A minibinder for the strands and loops of a DUF2380 protein

An exposed stretch of β-sheet and loop poses a mixed chemical problem: a partner must cover its greasy side chains while accommodating the polar and charged groups beside them. The target here was such a surface on a DUF2380 domain-containing protein from Alphaproteobacteria, and the binder was a helical miniprotein of 79 residues. Nothing was measured; all structures and effects on binding were computed.

Target sequence: MSHQLFLGALACALLLGAPARADQLPVAVFDIEFINFSQEAEFGATNEAEQARARMLSVAFRDLLQESGRYKLVDMAAAQDDIELHGNPFRCNACESKIARSLGAERSFTGGVQKLSVLVQTIIIRERDASTGEILAQYQTDIRGNTDVAWRRGLEWLMRNRMLPGTAALDIE

Starting binder: SEEAKKALYKALRAAKKLPTGREKADAIDEARKEFVDGGLVTYEEIVDAVFDEFADLIKKHRAAAASEDGDAEKRKFLQ

Backbone model:
């Protein structure tokens, strides 16, 4: 609802894109995965904090994509069983693109945070053409630290400076 | 202190000579235990030092992560 209606026009002008529906690209946005290559993974670490942080990033990523006004995020609910069956949409050699196509998306977004050590992680976002499975773009940056703030700032920097430069909705102080 | 930071950089330079990415990554974690948990440097100081001394490892990590089969490439890199 652009609710309050339209009333959000002054405060949420970027949400007023009625003609922008014709310009919005339908996309399937998969969860950002946490991938642990550090020594602790060999000892059965559960990584509950990092798993929760990846869920936080997934929510933030979807919210920011939607706020950009460039995309129409398709409902992922119908694919939940297929996603669970494959288990790794980021690391499945484009198997997720078929899922995205089946949902009516023209593009898939997948991603991961890869932990090499406690101090070194990289966030990566990948876009594929849903019909061909070909990589259209990959965006990556290092995360300096293993905290909620560091991970969120890394995502926001990546989106503001690489993925969606010039999008006013992402110009956050 | 400056002496602790010099000791940290010396340890990281020694770790940089290890033969595999896995050994380098493990040595970074051991340096964190010795220098940060030991109270010798701050968290920010070791993050800065690691990114200064291990730029090539971090670049290779980013490149491996971009591969379609990134898990296999990272295992090769860390092996």
């Amino acid at each position: 609802m652009s609710h309050q209606l339209f009333l959000g026009a002054l405060a949420c002008a970027l949400l007023l894109g009625a003609p922008a529906r014709a310009d919005q690209l339908p996309v399937a946005v998969f969860d950002i995965e946490f991938i642990n290559f550090s020594q602790e993974a060999e000892f059965g670490a559960t990584n509950e904090a990092e798993q929760a942080r990846a869920r936080m990033l997934s929510v933030a990523f979807r919210d920011l994509l939607q706020e950009s006004g460039r995309y129409k995020l398709v409902d992922m609910a119908a694919a939940q069983d297929d996603i669970e069956l494959h288990g790794n949409p980021f690391r499945c050699n484009a198997c997720e693109s078929k899922i995205a196509r089946s949902l009516g998306a023209e593009r898939s977004f997948t991603g991961g945070v890869q932990k090499l050590s406690v101090l070194v992680q990289t966030i990566i976002i990948r876009e594929r053409d849903a019909s061909t499975g070909e990589i259209l773009a990959q965006y990556q940056t290092d995360i300096r630290g293993n905290t909620d703030v560091a991970w969120r700032r890394g995502l926001e920097w990546l989106m503001r400076n690489r993925m969606l430069p010039g999008t006013a909705a992402l110009d956050i102080e | 202190s400056e002496e602790a930071k010099k000791a940290l950089y010396k340890a990281l330079r020694a770790a940089k000579k290890l033969p595999t990415g896995r050994e380098k990554a493990d040595a970074i974690d051991e340096a964190r235990k010795e220098f940060v948990d030991g109270g010798l440097v701050t968290y920010e100081e070791i993050v800065d030092a690691v990114f200064d001394e291990f730029a090539d490892l971090i670049k290779k990590h980013r490149a491996a992560a971009a591969s379609e089969d990134g898990d296999a490439e990272k295992r090769k890199f860390l092996q």

The binder's second helix lay against target L116, V118 and L119. Its third helix crossed the strands around target T122 and D142, and its fourth reached target F37 and R91. Each design was made from, and compared with, the best one so far, called the parent.

E68W/D71Q/I46Y was predicted to make a looser binder than the parent, and the variant could not be placed reliably on the target. Binder I46 had touched target L119, while E68 and D71 had formed salt bridges with target R128 and R91. Removing both carboxylates plausibly cost those pairings, though the bulkier tyrosine may have contributed. The starting binder remained the parent.

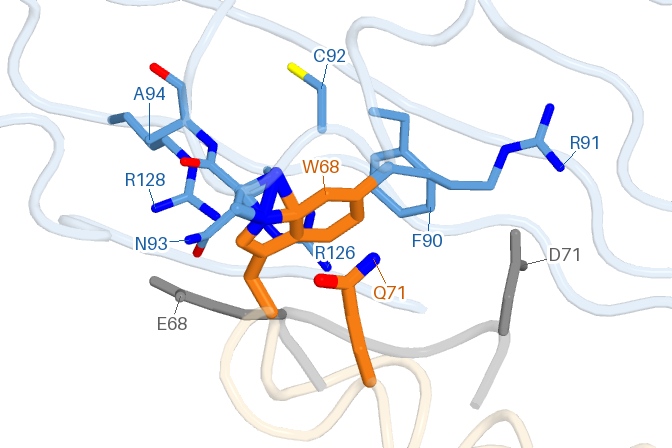
E68W and D71Q near target R91, R126 and R128, with old side chains gray, new ones orange and target residues blue. Throughout, dashed lines are the polar contacts of just the one model drawn; the discussion ignores those that don't recur across predictions.

The modeled complex suggested that D26P/R32G/L78V left binding about the same, and the swaps were not kept. In the second helix, proline and glycine only grazed target Q39 and L119, and in the fourth, valine fell short of target L116. Binder D29 gained a hydrogen bond to target S117, which may have offset the thinner packing.

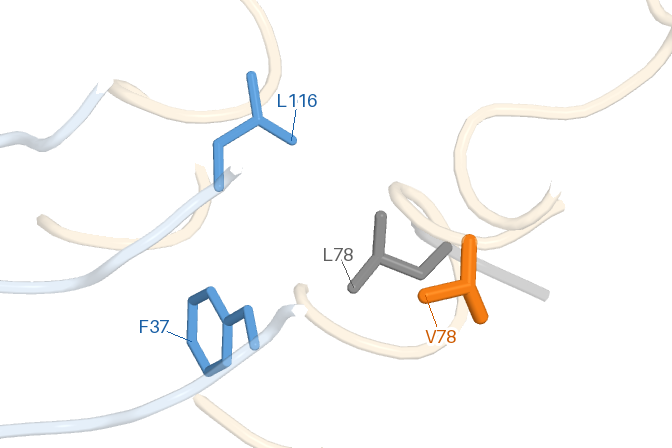
L78V beside target F37 and L116.

A65I seemed binding-neutral in the prediction. This third-helix alanine had touched target I124, and isoleucine reached Q114 and T122 as well. There was evidently room for a branched side chain, but covering two polar residues may have offered little reward. Alanine stayed.

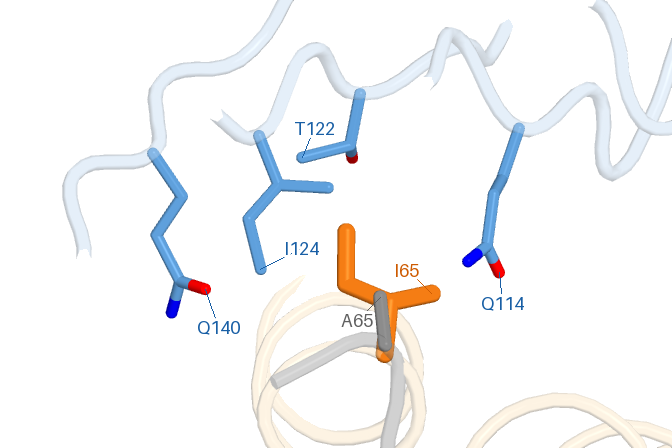
A65I among target Q114, T122 and I124.

In predicted binding, the Y43T/H61T/A66S/E68G variant was impaired, and it was dropped with its position on the target uncertain. Binder Y43 had covered target L119 and G145, and H61 had nestled among target Q114, L116 and T122, hydrogen bonding to the last. Threonine has the reach of neither ring, and glycine cannot replace the salt bridge to target R128. Binder A66 had bonded to target Q138 through its backbone, which serine could in principle preserve. No single swap could be blamed.

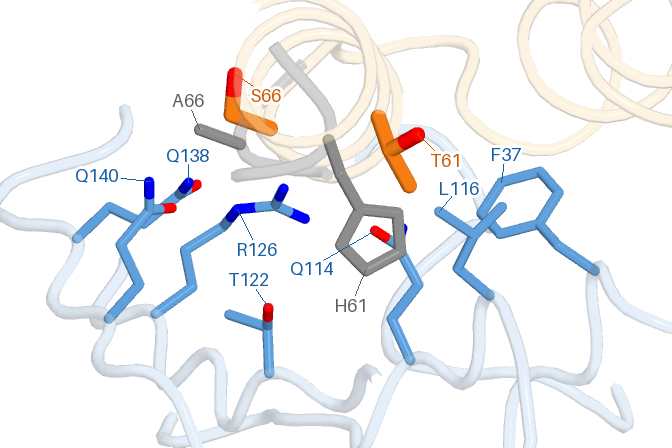
H61T and A66S near target Q114, T122 and Q138.

The binder was next changed by I28W, and a large predicted enhancement followed. Isoleucine in the second helix had met target L119, whereas the indole spread over target L116, S117 and V120. Binder V47 and F51 gained contacts with target L119 and V120, and binder Y43 bonded to the backbone of target V118, although some other contacts with L116 and L119 lapsed. Broader cover of this largely nonpolar patch probably explained the gain. This design became the parent.

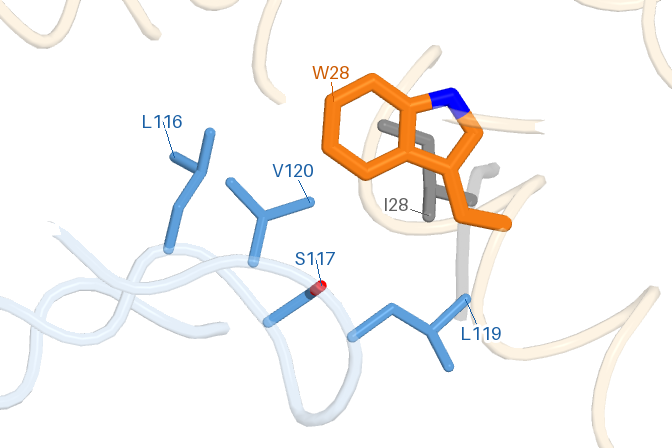
I28W against target L116, S117, L119 and V120.

W28Y/V47D/I58A was expected to make a far looser binder, and it yielded no dependable complex. The swaps shrank the new ring, put a charge where binder V47 had met target L119 and R144, and trimmed the isoleucine resting on target V120. Aspartate might have paired with the arginine, but burying it beside leucine would be costly. The parent was retained.

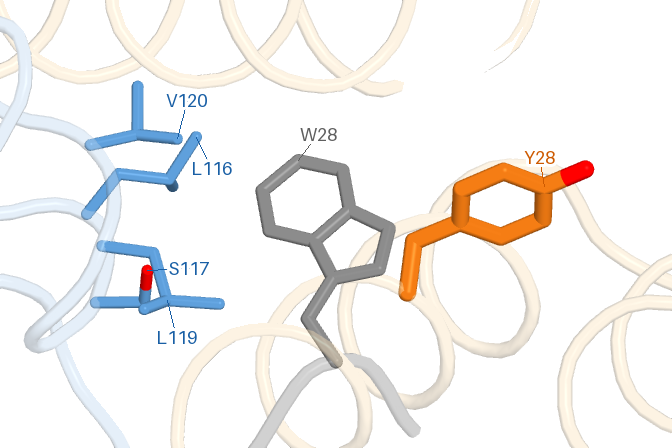
W28Y, laid onto the parent's pose, near target L116, S117 and V120.

Modeling suggested that A25S/Y43E/K74V greatly tightened binding. Serine sat closer against target L116 than alanine had. Valine kept the lysine's contact with target F37 and added Q114, offering a compact nonpolar surface to the phenyl ring. Glutamate, however, gave up the tyrosine's hydrogen bonds to the target backbone and merely brushed V118 and L119. Elsewhere, binder R22 and D29 gained bonds to the backbone of target F37 and V118. The credit could not be divided, and all three swaps passed into the new parent.

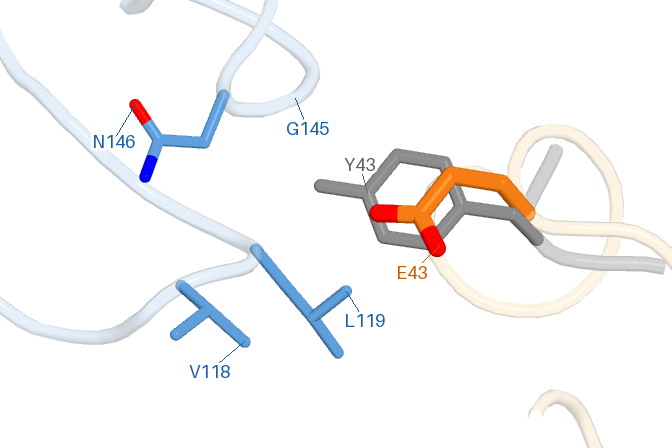
Y43E beside target V118, L119, G145 and N146.

D26Y/F51Y/A65W seemed to hurt computed binding and was set aside. Binder Y26 added a hydrogen bond to target E42, Y51 kept the phenylalanine's partners, and W65 spread across target F90, Q114, T122, I124 and their neighbors. Yet binder R22 and H61 lost their hydrogen bonds to target F37 and T122. The added bulk may have bought new surface at the expense of well-aligned polar contacts.

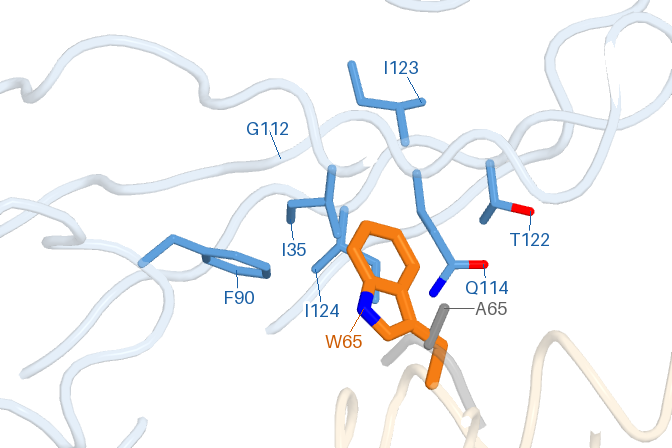
A65W among target F90, Q114, T122 and I124.

Binding-wise, the R32Y variant was predicted to be essentially unchanged. Tyrosine lay against target V118 and L119 just as arginine had, suggesting that this second-helix position offered them hydrocarbon surface and that its charge mattered little. Contacts elsewhere were both gained and lost, and arginine stayed.

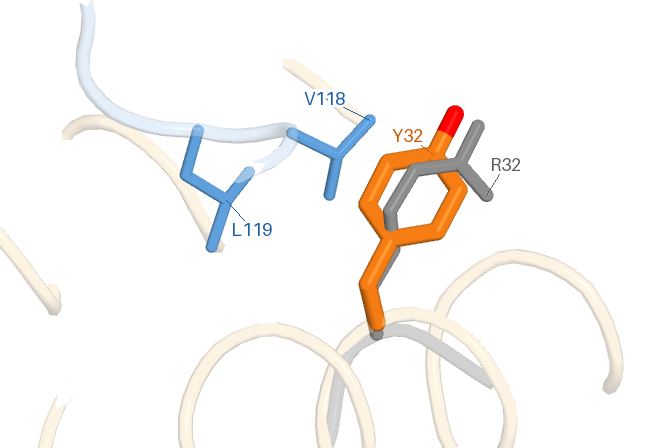
R32Y against target V118 and L119.

When the binder was changed by A65L/G70W/R75M/F77S, a large predicted impairment followed. Leucine reached target I124 and Q140, tryptophan met target F90 and Q114, and methionine stayed on target F37, but serine lost the phenylalanine's contact with target L116. The whole binder shifted, and its S25 and W28 also left L116. Uncovering that leucine may have outweighed the new packing. None of the swaps was kept.

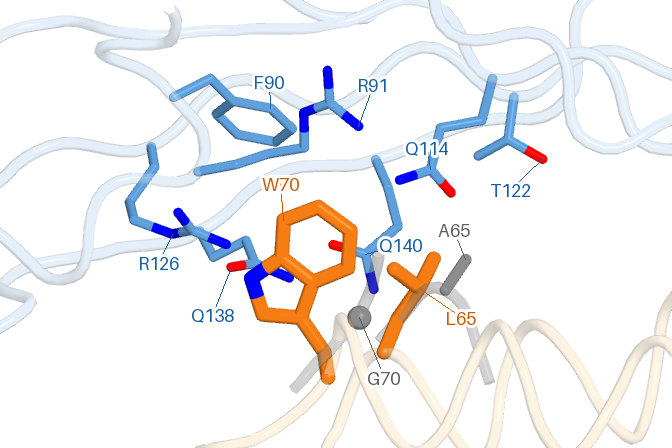
A65L and G70W near target F90, Q114 and Q140, with the old binder laid onto the new pose.

S25A made a binder predicted to be neither tighter nor looser. Both small side chains rested against target L116, so the hydroxyl appeared dispensable, and the earlier gain from A25S/Y43E/K74V probably owed more to the other two swaps. The parent kept serine.

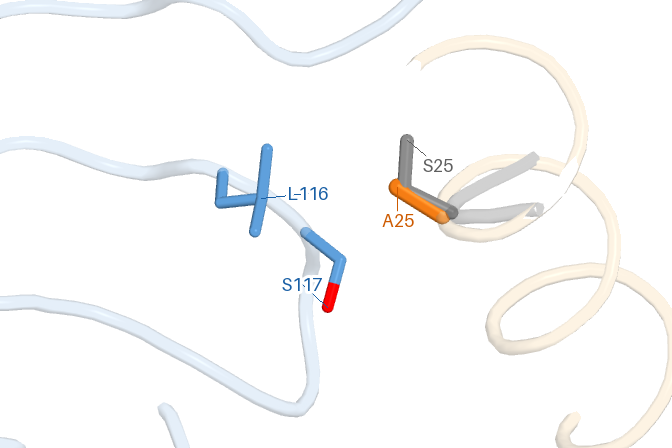
S25A beside target L116 and S117.

The modeled complex suggested that R75P loosened binding, so it was rejected. Proline still touched target F37, but binder R62 lost contact with target T122 and Q140, and binder R32 with target V118, despite a few gains elsewhere. Proline lacks the amide hydrogen that a helix uses, and it may have distorted the fourth helix enough to disturb distant contacts.

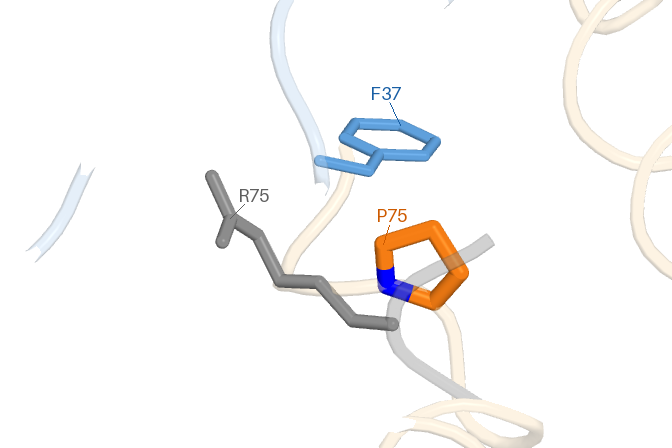
R75P next to target F37.

R22K/R32I/V47F/D71W seemed to hurt predicted binding severely, leaving no trustworthy placement and the same parent. Binder R22 had engaged both target E42 and the backbone of F37, a double task that suits guanidinium better than lysine's single amine. Tryptophan removed the charge facing target R91, and phenylalanine may have crowded target L119 and R144. Isoleucine at least remained a plausible partner for target V118 and L119.

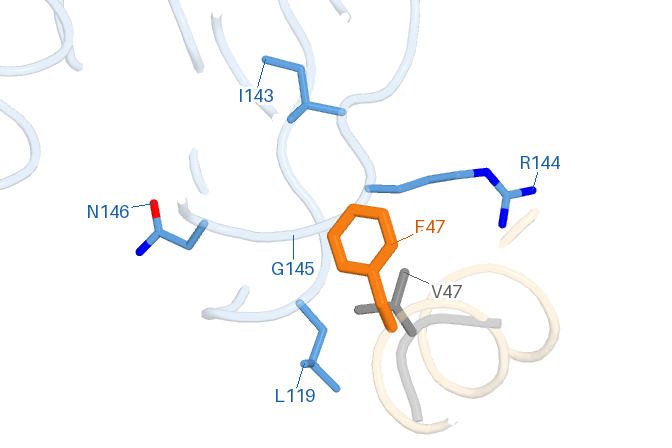
V47F, laid onto the parent's pose, near target L119 and R144.

In computed binding, the V47E/H61V/D71M variant was greatly impaired, and it too was discarded without a reliable complex. Valine could not reproduce the histidine's hydrogen bonds to target Q114 and T122, methionine could not form the salt bridge to target R91, and glutamate brought charge to a site beside target L119. Each swap plausibly mismatched the polarity of its surroundings.

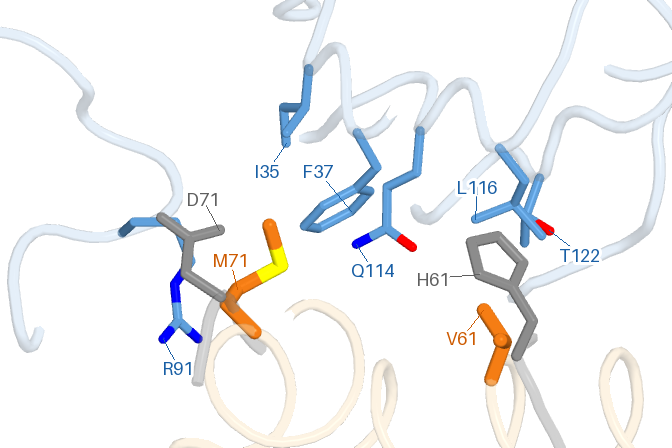
D71M and H61V near target F37, R91, Q114 and T122.

The binder was then changed by W28F alone, and the predicted result was impairment. Phenylalanine touched target S117 and V120 but missed L116, which the indole had covered, and binder V47 came away from target L119. Aromatic character alone was apparently not enough to stand in for tryptophan, which was retained.

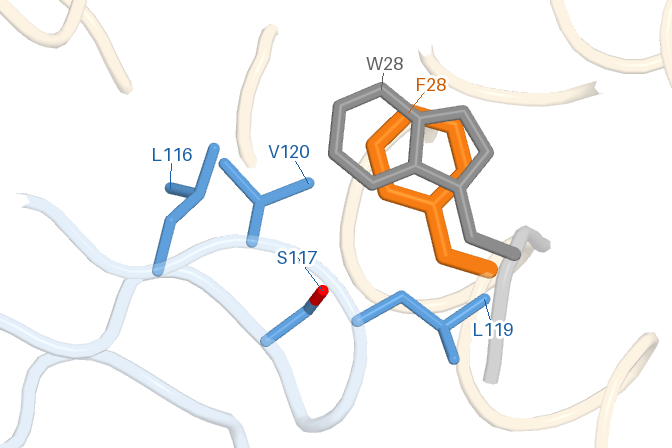
W28F against target L116, S117, L119 and V120.

R32V/A65Y/E68R/F77L was expected to make a far looser binder, and its docking was uncertain. Tyrosine added bulk beside target Q114, while valine and leucine shortened side chains that had met target V118, L119 and L116. In the binder's loop, E68R reversed a charge near target I135 and R128, possibly causing repulsion. These effects could not be separated, and the parent stood.

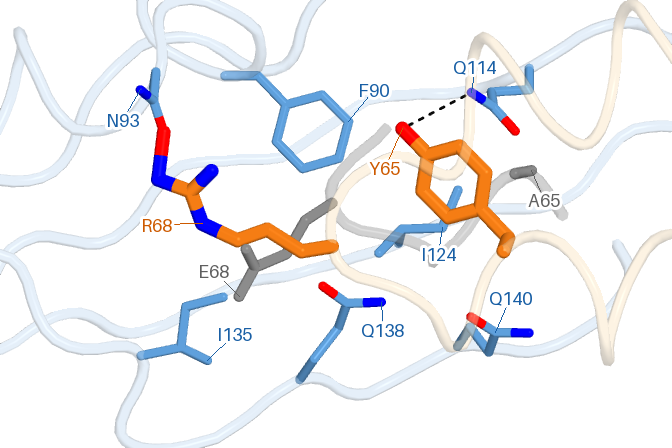
A65Y and E68R near target F90, Q114, I124 and I135.

Modeling suggested that W28M/D71S/F77T greatly loosened binding, again without a credible arrangement of the two chains. Binder W28 and F77 had both lain on target L116, and D71 had paired with target R91. Losing two rings and a salt bridge together was probably more than the smaller replacements could make up, and the design was dropped.

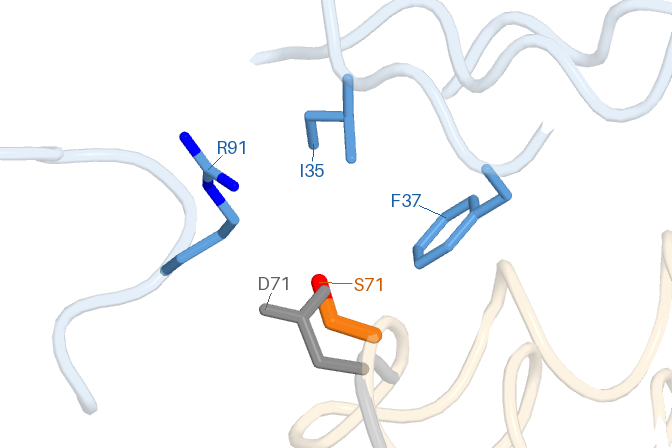
D71S beside target I35, F37 and R91.

G21V/S25A/W28I/R75K seemed to help predicted binding and was adopted. Valine brushed target L116 where glycine had made no steady contact, alanine stayed on that leucine, and lysine stayed on target F37. Isoleucine returned to target L119, while binder E43 gained a hydrogen bond to the backbone of target N146, and binder I58 and H61 reached target D142 and V120. A few other contacts were lost. The contacts did not clearly explain why tryptophan could now be spared; its value may have depended on the surrounding sequence.

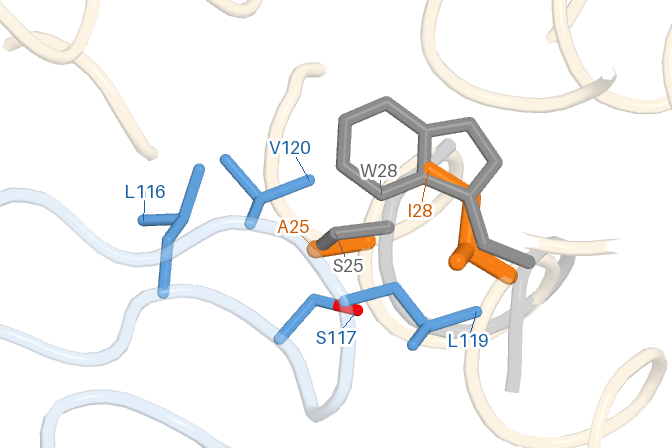
W28I and S25A near target L116, S117, L119 and V120.

This design was the best overall, with a confidently modeled interface and far better predicted binding than the start. It differed from the start only by G21V/Y43E/K74V/R75K, none of which was tested alone.

Final binder: SEEAKKALYKALRAAKKLPTVREKADAIDEARKEFVDGGLVTEEEIVDAVFDEFADLIKKHRAAAASEDGDAEVKKFLQ

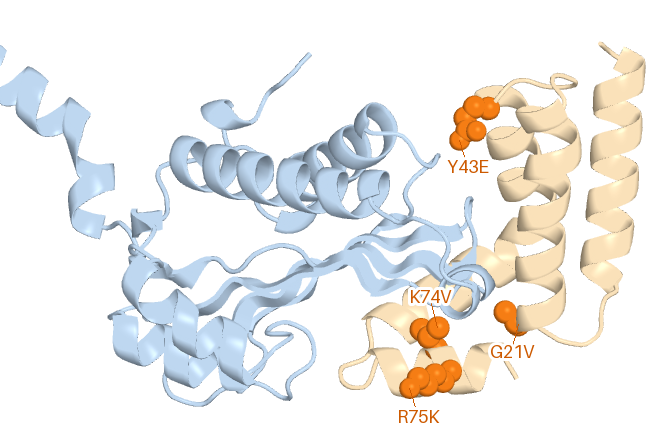
The final complex, with the target pale blue, the binder pale orange and side chains that differ from the start as orange spheres.

The predictions favored a binder that surrounded target L116, V118, L119 and V120 with hydrocarbon, supplied in the end by binder A25, I28, I46, V50, L57, I58 and L78. Position 25 accepted alanine or serine, and position 32 arginine or tyrosine. At position 28, tryptophan beat isoleucine and phenylalanine in single swaps, yet isoleucine served in the best combination. Binder V74, K75 and L78 covered target F37.

Around this core, the favored designs kept well-matched polar partners: binder H61 with target Q114 and T122, R22 with the backbone of target F37, D29 with target S117, and R62 with target D142. The binder's acidic D48, E68 and D71 answered target R144, R128 and R91. The predictions disfavored proline at position 75. They also disfavored every design that replaced binder V47, H61, E68, D71 or F77, or put an aromatic ring at position 65, although those swaps always came with others and their individual costs remained uncertain.